User: I'd like to understand what makes a minibinder better against Venom CUB domain protein 5. Here are the two chains.
Target sequence: MKVLLGLVLCSLISASFAQSHASALIRGMPVRRFFERWYPKGMPPFTDFTYTLNTTPDMVIELHCPAIYLFKPCSEYMFKIHDGDDVQVICETRKKFFYTSKSNTLSVQIITGKKPLKNCPKCSARPIKKT
Starting binder sequence: NKLFKELMKLFTKYWDKMKSIFKKSDKSPLEKGEIFFRYRSKFTKIFSKYRQPIRNGGDFSLEDAKKELDELIEEVEKEV

Predicted structure:
Amino acid sequence: MKVLLGLVLCSLISASFAQSHASALIRGMPVRRFFERWYPKGMPPFTDFTYTLNTTPDMVIELHCPAIYLFKPCSEYMFKIHDGDDVQVICETRKKFFYTSKSNTLSVQIITGKKPLKNCPKCSARPIKKT
Amino acid sequence: NKLFKELMKLFTKYWDKMKSIFKKSDKSPLEKGEIFFRYRSKFTKIFSKYRQPIRNGGDFSLEDAKKELDELIEEVEKEV
Repeated sequence: MKVLLGLVLCSLISASFAQSHASALIRGMPVRRFFERWYPKGMPPFTDFTYTLNTTPDMVIELHCPAIYLFKPCSEYMFKIHDGDDVQVICETRKKFFYTSKSNTLSVQIITGKKPLKNCPKCSARPIKKT
Repeated sequence: NKLFKELMKLFTKYWDKMKSIFKKSDKSPLEKGEIFFRYRSKFTKIFSKYRQPIRNGGDFSLEDAKKELDELIEEVEKEV
């Protein structure tokens, strides 16, 4: 038991320091602004950050981003949505963006080049029932 | 912050150097793109490693960061 708990704690600590990512469990209330607080204002340069969203097995996740602002080129600035094996890559500014996951988990990834983004993507996620 | 500005100057210089190596390569655009994504990942991990002490009030060495970046550039030059 203690060894198993230690391994789990070490694994979580290691993932937190080795990669820039976070996660949240969505139960009822939407998760909002999960890209905020990274830089005084916006996303830092030279970043590869992933936010993983989970909900209960009977639900899926609706992602809403009022705006996603990106610079060119696509190889350096991307917003990626990972829905299991499906990856949607966004390389241009999008407004009123909606995405609904196929399962109870969804990851969103922001990648930046040498310019910091002036604004974090303003995204929120909420659980919805499968249809 | 002076320390953060020095970090940014160093990493911007090496980012541009890496891109220049890829631009000069005769490999296909598809192959260059695949290789670039691997090395940008390594580059961002190095940046994160040295940026974290600044955020957390820790200490770091610009000389150590430069050494890691030089090693990365050597790898890029050999592969690209």
Where does the binder sit?

Reply: Its first two helices cover the site. On the target, P44, P45 and F46 form a greasy patch, T47, D48, M78, I111 and T112 lie on strands, and E36, E76 and K114 add charge. Binder residues M8, F11, W15, F43, T44 and F47 gather around target F46, while D16 pairs with target K114 and K19 with target E76. Structures and binding changes alike are computed by a model that judges predicted interfaces; nothing here is measured, so real binding remains unknown.

User: Take M to Y at position 8, together with E to S at position 75. What happens?

Reply: This variant is predicted to improve binding, so both mutations enter the template. Y8, on helix 1, keeps M8's contact with target P45 and F46 and adds a hydrogen bond to the backbone of target K114. Tyrosine offers both an aromatic ring and a hydroxyl, which probably suits this greasy patch with a polar edge. Position 75, on helix 3, has no lasting target contact before or after.

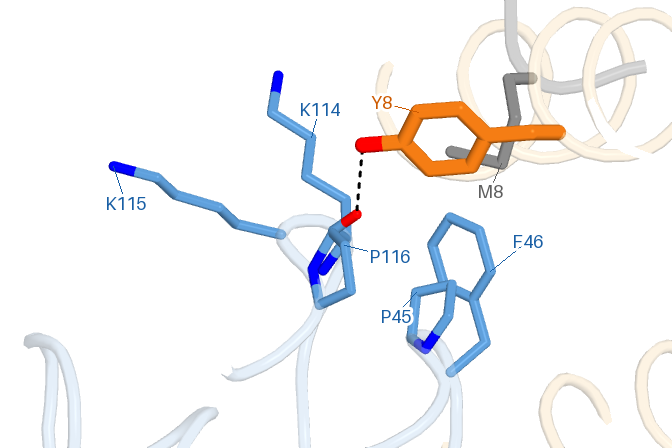
M8Y beside target residues P45, F46, K114, K115 and P116, with the old side chain gray, the new one orange and the target blue. These views use one predicted model apiece and draw its polar contacts as dashes; only those that persist from model to model count as bonds in the text.

User: Next, F to L at position 4 and F to I at position 36. Both stay hydrophobic. Does that matter?

Reply: Predicted affinity decreases sharply, and the template stays as it is. F4 only brushes target W38, and F36, on helix 2, only grazes target S75; L4 and I36 hold neither. The binder also moves in the model, and Y8 loses its hydrogen bond to K114's backbone. Losing two aromatic rings may weaken the edges of the interface, but the pair can't be separated.

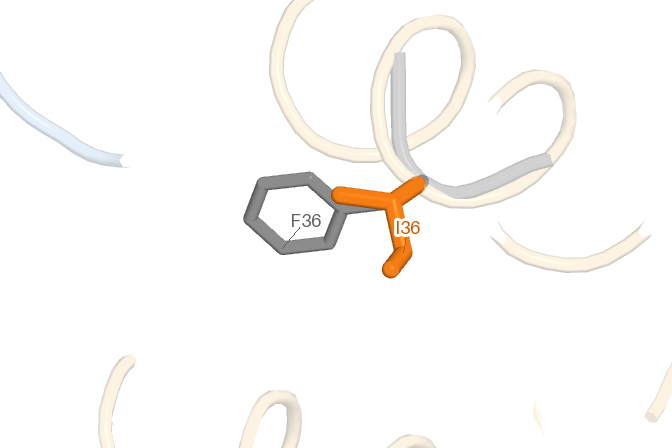
F36I, with the old binder laid onto the new pose and no target residue close enough to be drawn.

User: What about F to L at position 4 again, now with R to I at position 40 and F to L at position 43?

Reply: The calculation strongly disfavors it, and the template is unchanged. On helix 2, R40 lightly meets target S75, E76 and I111, and F43 rests against target F46. The model can't place this variant reliably, so its new contacts can't be read. Isoleucine does lack arginine's charge and hydrogen-bonding ability, a possible contributor among three mutations.

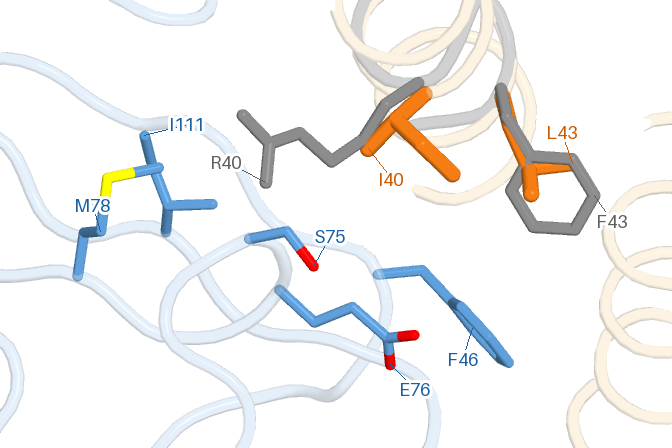
R40I and F43L, with the variant laid onto the earlier design's pose, near target residues F46, S75, E76, M78 and I111.

User: Now T to S at positions 12 and 44, plus V to A at position 80. These look small.

Reply: Small, but the variant is more likely to bind, by the model, and all three mutations join the template. On helix 2, T44 lies against target F46 and T47; S44 still touches T47 and now hydrogen-bonds to F46's backbone. R40 also gains a hydrogen bond to T47's backbone. Perhaps the smaller serine fits more easily while keeping its hydroxyl. S12 touches target F46 and K114 as lightly as T12 did, and position 80 makes no lasting contact either way.

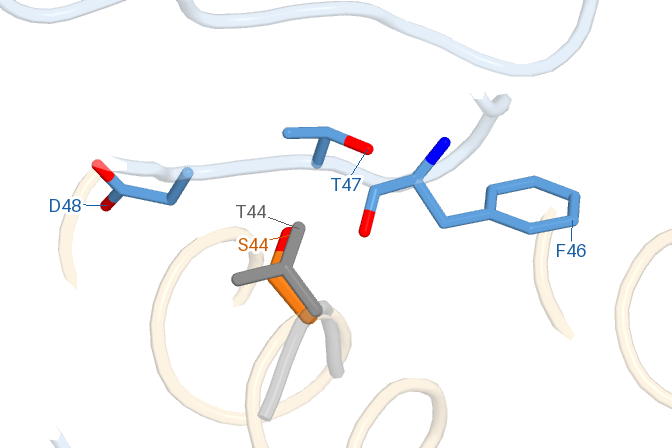
T44S beside target residues F46, T47 and D48.

User: How about Y to F at position 8, F to N at position 36 and F to Q at position 47?

Reply: It is expected to hurt binding badly; the template stays. Y8 bridges the target's P45–F46 patch and K114's backbone, and F47, on helix 2, leans on the same patch. No trustworthy placement emerges for the variant, so the replacements' contacts are unknown. F8 lacks the hydroxyl, and Q47 puts a polar group where a ring met greasy residues; either could contribute.

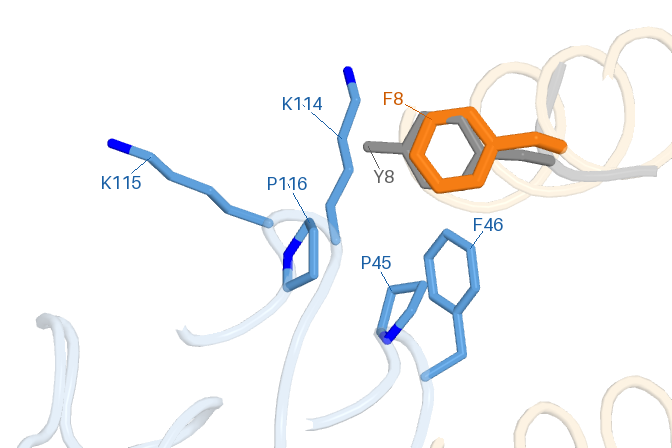
Y8F, with the variant laid onto the earlier design's pose, near target residues P45, F46, K114, K115 and P116.

User: And D to W at position 16 with F to I at position 37?

Reply: By the model, this variant is far less likely to bind, and the template holds. D16, on helix 1, forms a salt bridge with target K114; W16 lies against that lysine but has no negative charge to pair with it. On helix 2, F37 covers target S75 and M78, and I37 reaches neither. S12 gains contact with K114 while W15 loses its own. The lost charge pair is a likely factor, though not an isolated one.

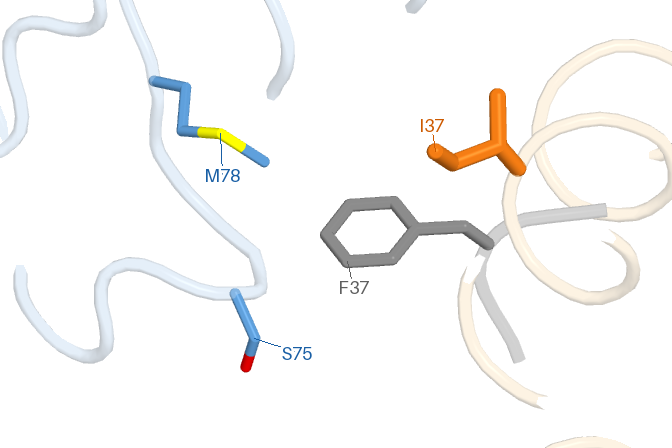
F37I beside target residues S75 and M78.

User: Try Y to R at position 8, K to L at position 19 and F to Y at position 47.

Reply: Predicted affinity decreases by a large margin, so nothing carries over. R8 leaves target P45, F46 and K114's backbone for P116. K19 has a salt bridge with target E76, which the uncharged L19 cannot make; it merely grazes that residue. Y47 keeps F47's contacts with P45 and F46. The binder settles differently, and F37 loses target S75. Positions 8 and 19 show the clearer losses, but the mutations came together.

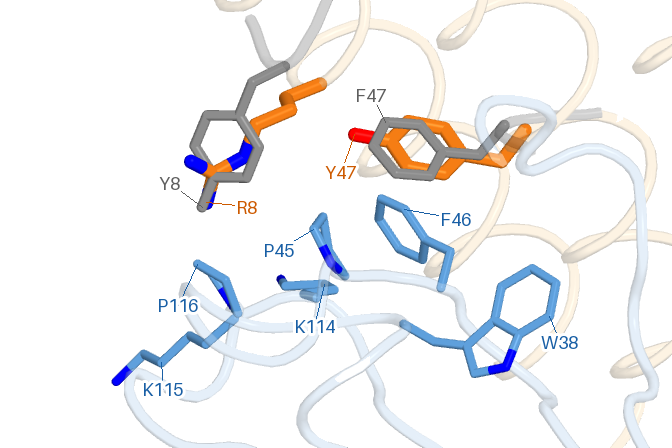
Y8R and F47Y beside target residues W38, P45, F46, K114, K115 and P116.

User: Then what does F to Y at position 47 do with only I to L at position 46 for company?

Reply: Next to nothing: predicted affinity is about the same, and the template isn't replaced. Y47 touches target P45 and F46 just as F47 does, probably because the aromatic ring is retained. Position 46 has no lasting target contact with either residue.

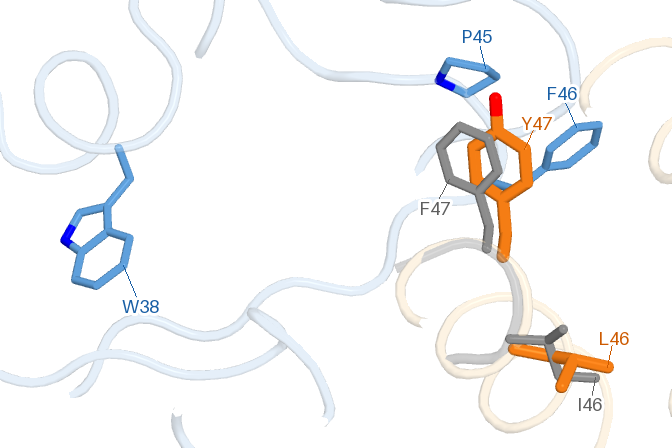
F47Y and I46L beside target residues W38, P45 and F46.

User: Back to helix 1: Y to V at position 8 and K to Y at position 19?

Reply: This is predicted to impair binding severely, leaving the template alone. V8 only skims target P45 and F46 and loses the hydrogen bond to K114's backbone. Y19 still contacts target E76 and hydrogen-bonds to it and to S75, but gives up the salt bridge. Valine, smaller and without a hydroxyl, probably can't fill tyrosine's role, though position 19 changes too.

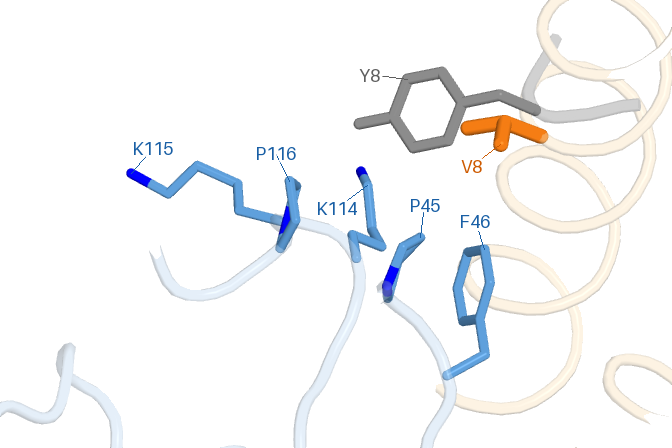
Y8V beside target residues P45, F46, K114, K115 and P116.

User: Consider F to Y at position 37, R to Y at position 40 and R to I at position 55, all on helix 2.

Reply: The calculation disfavors this variant heavily; the template remains. Y37 trades target S75 and M78 for I111 and hydrogen bonds to D48 and Q109. Y40 keeps R40's hydrogen bonds to the backbone of T47 and T112 and touches F46, D48, I111 and T112. S44 loses T47, while position 55 has no lasting contact before or after. With so many contacts present, the list doesn't explain so large a drop.

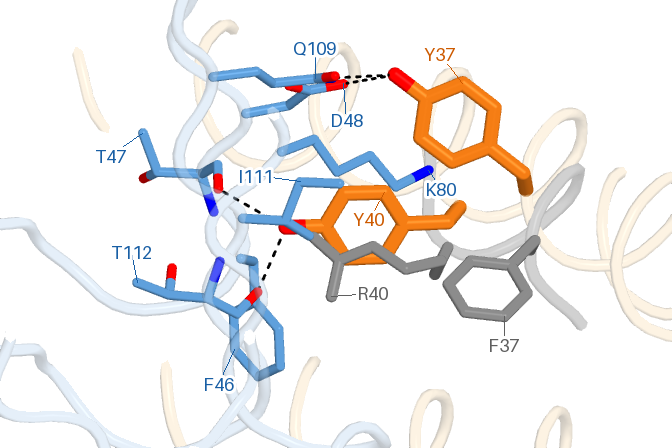
R40Y and F37Y beside target residues F46, T47, D48, K80, Q109, I111 and T112.

User: What if position 40 keeps its charge? R to K there, with Y to F at position 8 and S to M at position 44.

Reply: Predicted affinity still falls steeply, and the template stands. It has R40 hydrogen-bonded to the backbone of target T47 and T112, S44 to that of F46, and Y8 to that of K114. The model finds no dependable placement for the variant. Phenylalanine and methionine can't make side-chain hydrogen bonds like those, which may matter; lysine's share is unclear.

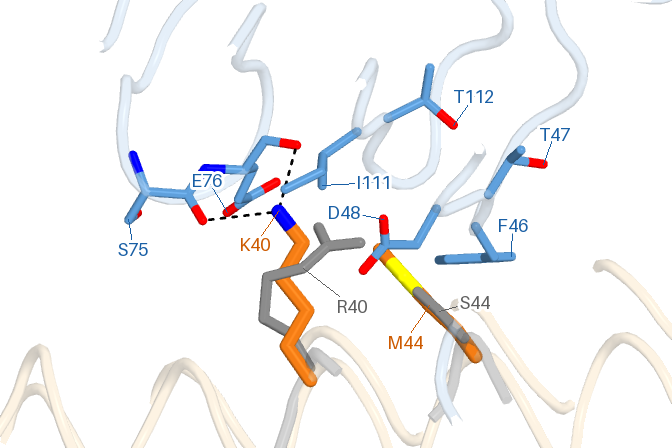
R40K and S44M beside target residues F46, T47, D48, S75, E76, I111 and T112.

User: Next, F to W at position 36, with K to A at position 45 and E to A at position 71.

Reply: This one is favored by the calculation, and all three mutations pass into the template. F36 just skims target S75, whereas W36 hydrogen-bonds to that residue's backbone. Tryptophan keeps an aromatic surface and adds a polar NH, a plausible reason for the gain. Positions 45 and 71 have no lasting target contact before or after, so any effect of theirs is hidden.

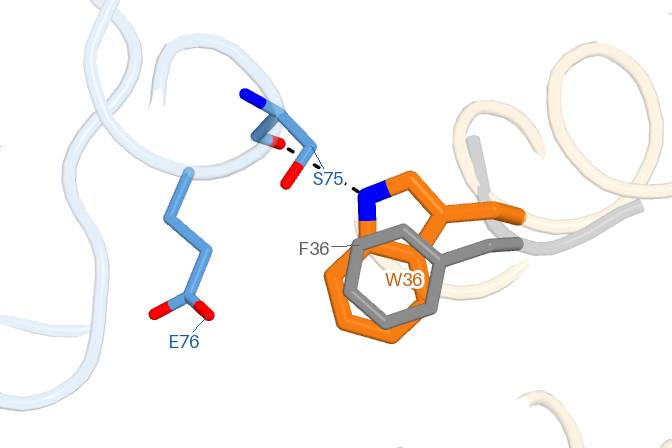
F36W beside target residues S75 and E76.

User: Now D to T at position 16, K to A at position 19 and F to Y at position 47.

Reply: It is expected to hurt, so the template is kept. T16 replaces the salt bridge to target K114 with a hydrogen bond, and A19 loses target E76 altogether. Y47 preserves the contacts with P45 and F46, and R40 gains a salt bridge with target D48. The likeliest reason is the loss of two charge pairs, which that gain apparently doesn't offset.

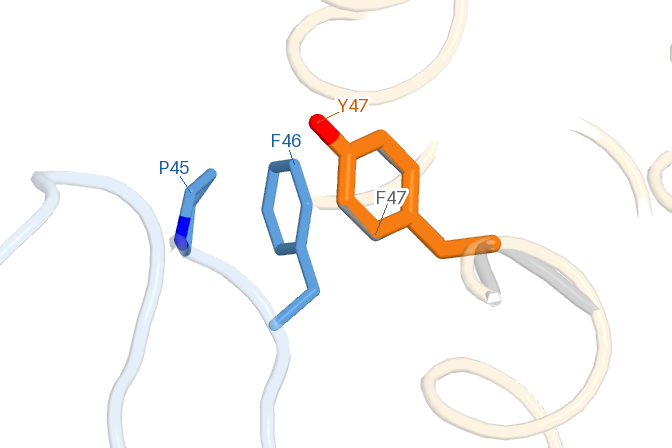
F47Y, with the old binder laid onto the new pose, near target residues P45 and F46.

User: And F to L at position 11, R to L at position 40 and R to V at position 51?

Reply: The model rates this variant less likely to bind, and the template stays. L11 still rests on target F46. L40 touches D48 and I111 but can't hydrogen-bond to the backbone of T47 and T112. V51 loses R51's salt bridge with target E36 and its contacts with W38 and P44. The binder shifts, W15, F37 and S44 pick up new contacts, and S48 loses target Q19. Removing two positive charges probably costs more than those gains return.

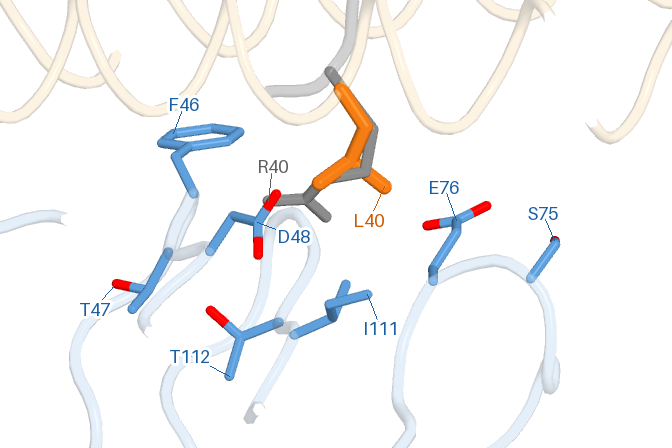
R40L beside target residues F46, T47, D48, S75, E76, I111 and T112.

User: Suppose position 51 turns negative: R to E there, with F to V at position 47.

Reply: That is predicted to impair binding as well; no change to the template. E51 drops target E36, W38 and P44, and V47 keeps F46 but loses P45. The binder moves, with W15 hydrogen-bonding to target E76 and R40 pairing with D48, while S48 again loses Q19. A negative side chain near negative E36 is probably unfavorable, though the smaller V47 may contribute.

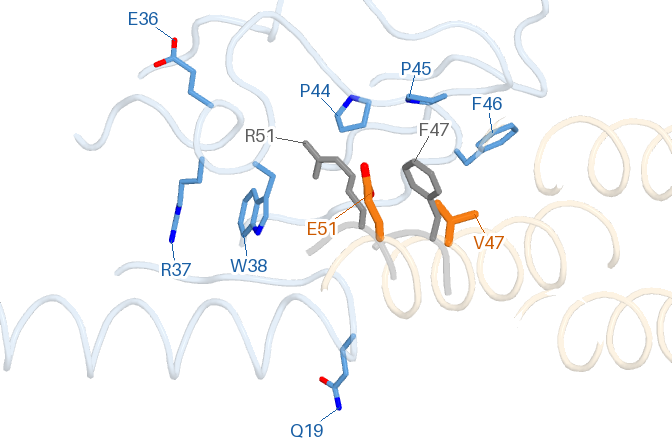
R51E and F47V beside target residues Q19, E36, R37, W38, P44, P45 and F46.

User: How about F to K at position 11, F to L at position 47 and R to Q at position 55?

Reply: Predicted affinity drops far below the template's, which is retained. There, F11 and F47 cover target F46, F47 also reaches P45, and R55 forms a salt bridge with target E36. The variant has no placement worth reading. A charged lysine in a greasy contact is a plausible problem, as is losing R55's charge, but neither is isolated.

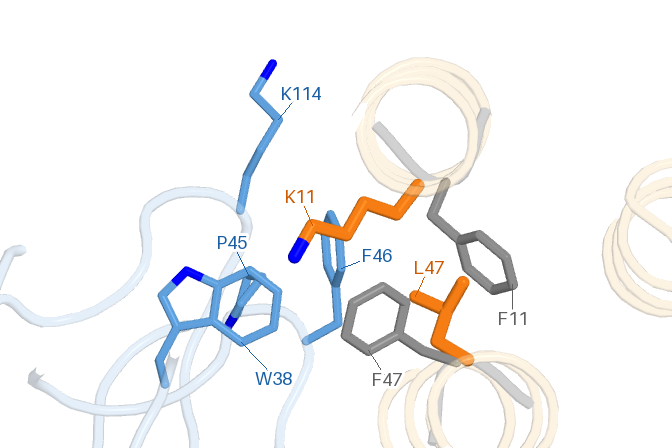
F11K and F47L, with the variant laid onto the earlier design's pose, near target residues W38, P45, F46 and K114.

User: So which design finishes best?

Reply: The template from the F36W, K45A and E71A variant, which also carries M8Y, E75S, T12S, T44S and V80A. Its predicted affinity is far better than the starting design's.
Final binder sequence: NKLFKELYKLFSKYWDKMKSIFKKSDKSPLEKGEIWFRYRSKFSAIFSKYRQPIRNGGDFSLEDAKKELDALIESVEKEA

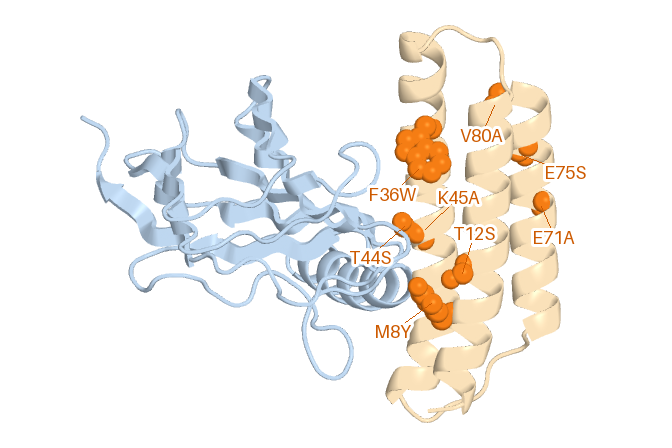
The whole final complex, with the target pale blue, the binder pale orange and the side chains that differ from the start as orange spheres.

User: What does this target want from a binder, then?

Reply: The predictions favor aromatic side chains around target P45 and F46: F11, F43 and F47, with tyrosine also tolerated at 47. They favor tyrosine at 8, where phenylalanine, arginine and valine all appear in much weaker variants. W36 and small, polar S44 suit the backbone nearby, and F37 covers S75 and M78. Charges should match: D16 facing K114, K19 facing E76, and R51 and R55 facing E36. R40 is best left alone, since isoleucine, tyrosine, lysine and leucine all sit in disfavored variants. Avoid trimming the aromatics, burying charge against F46, or removing or reversing the charge pairs. Most of these mutations were tested in company, so these are leanings, not proof for any single position.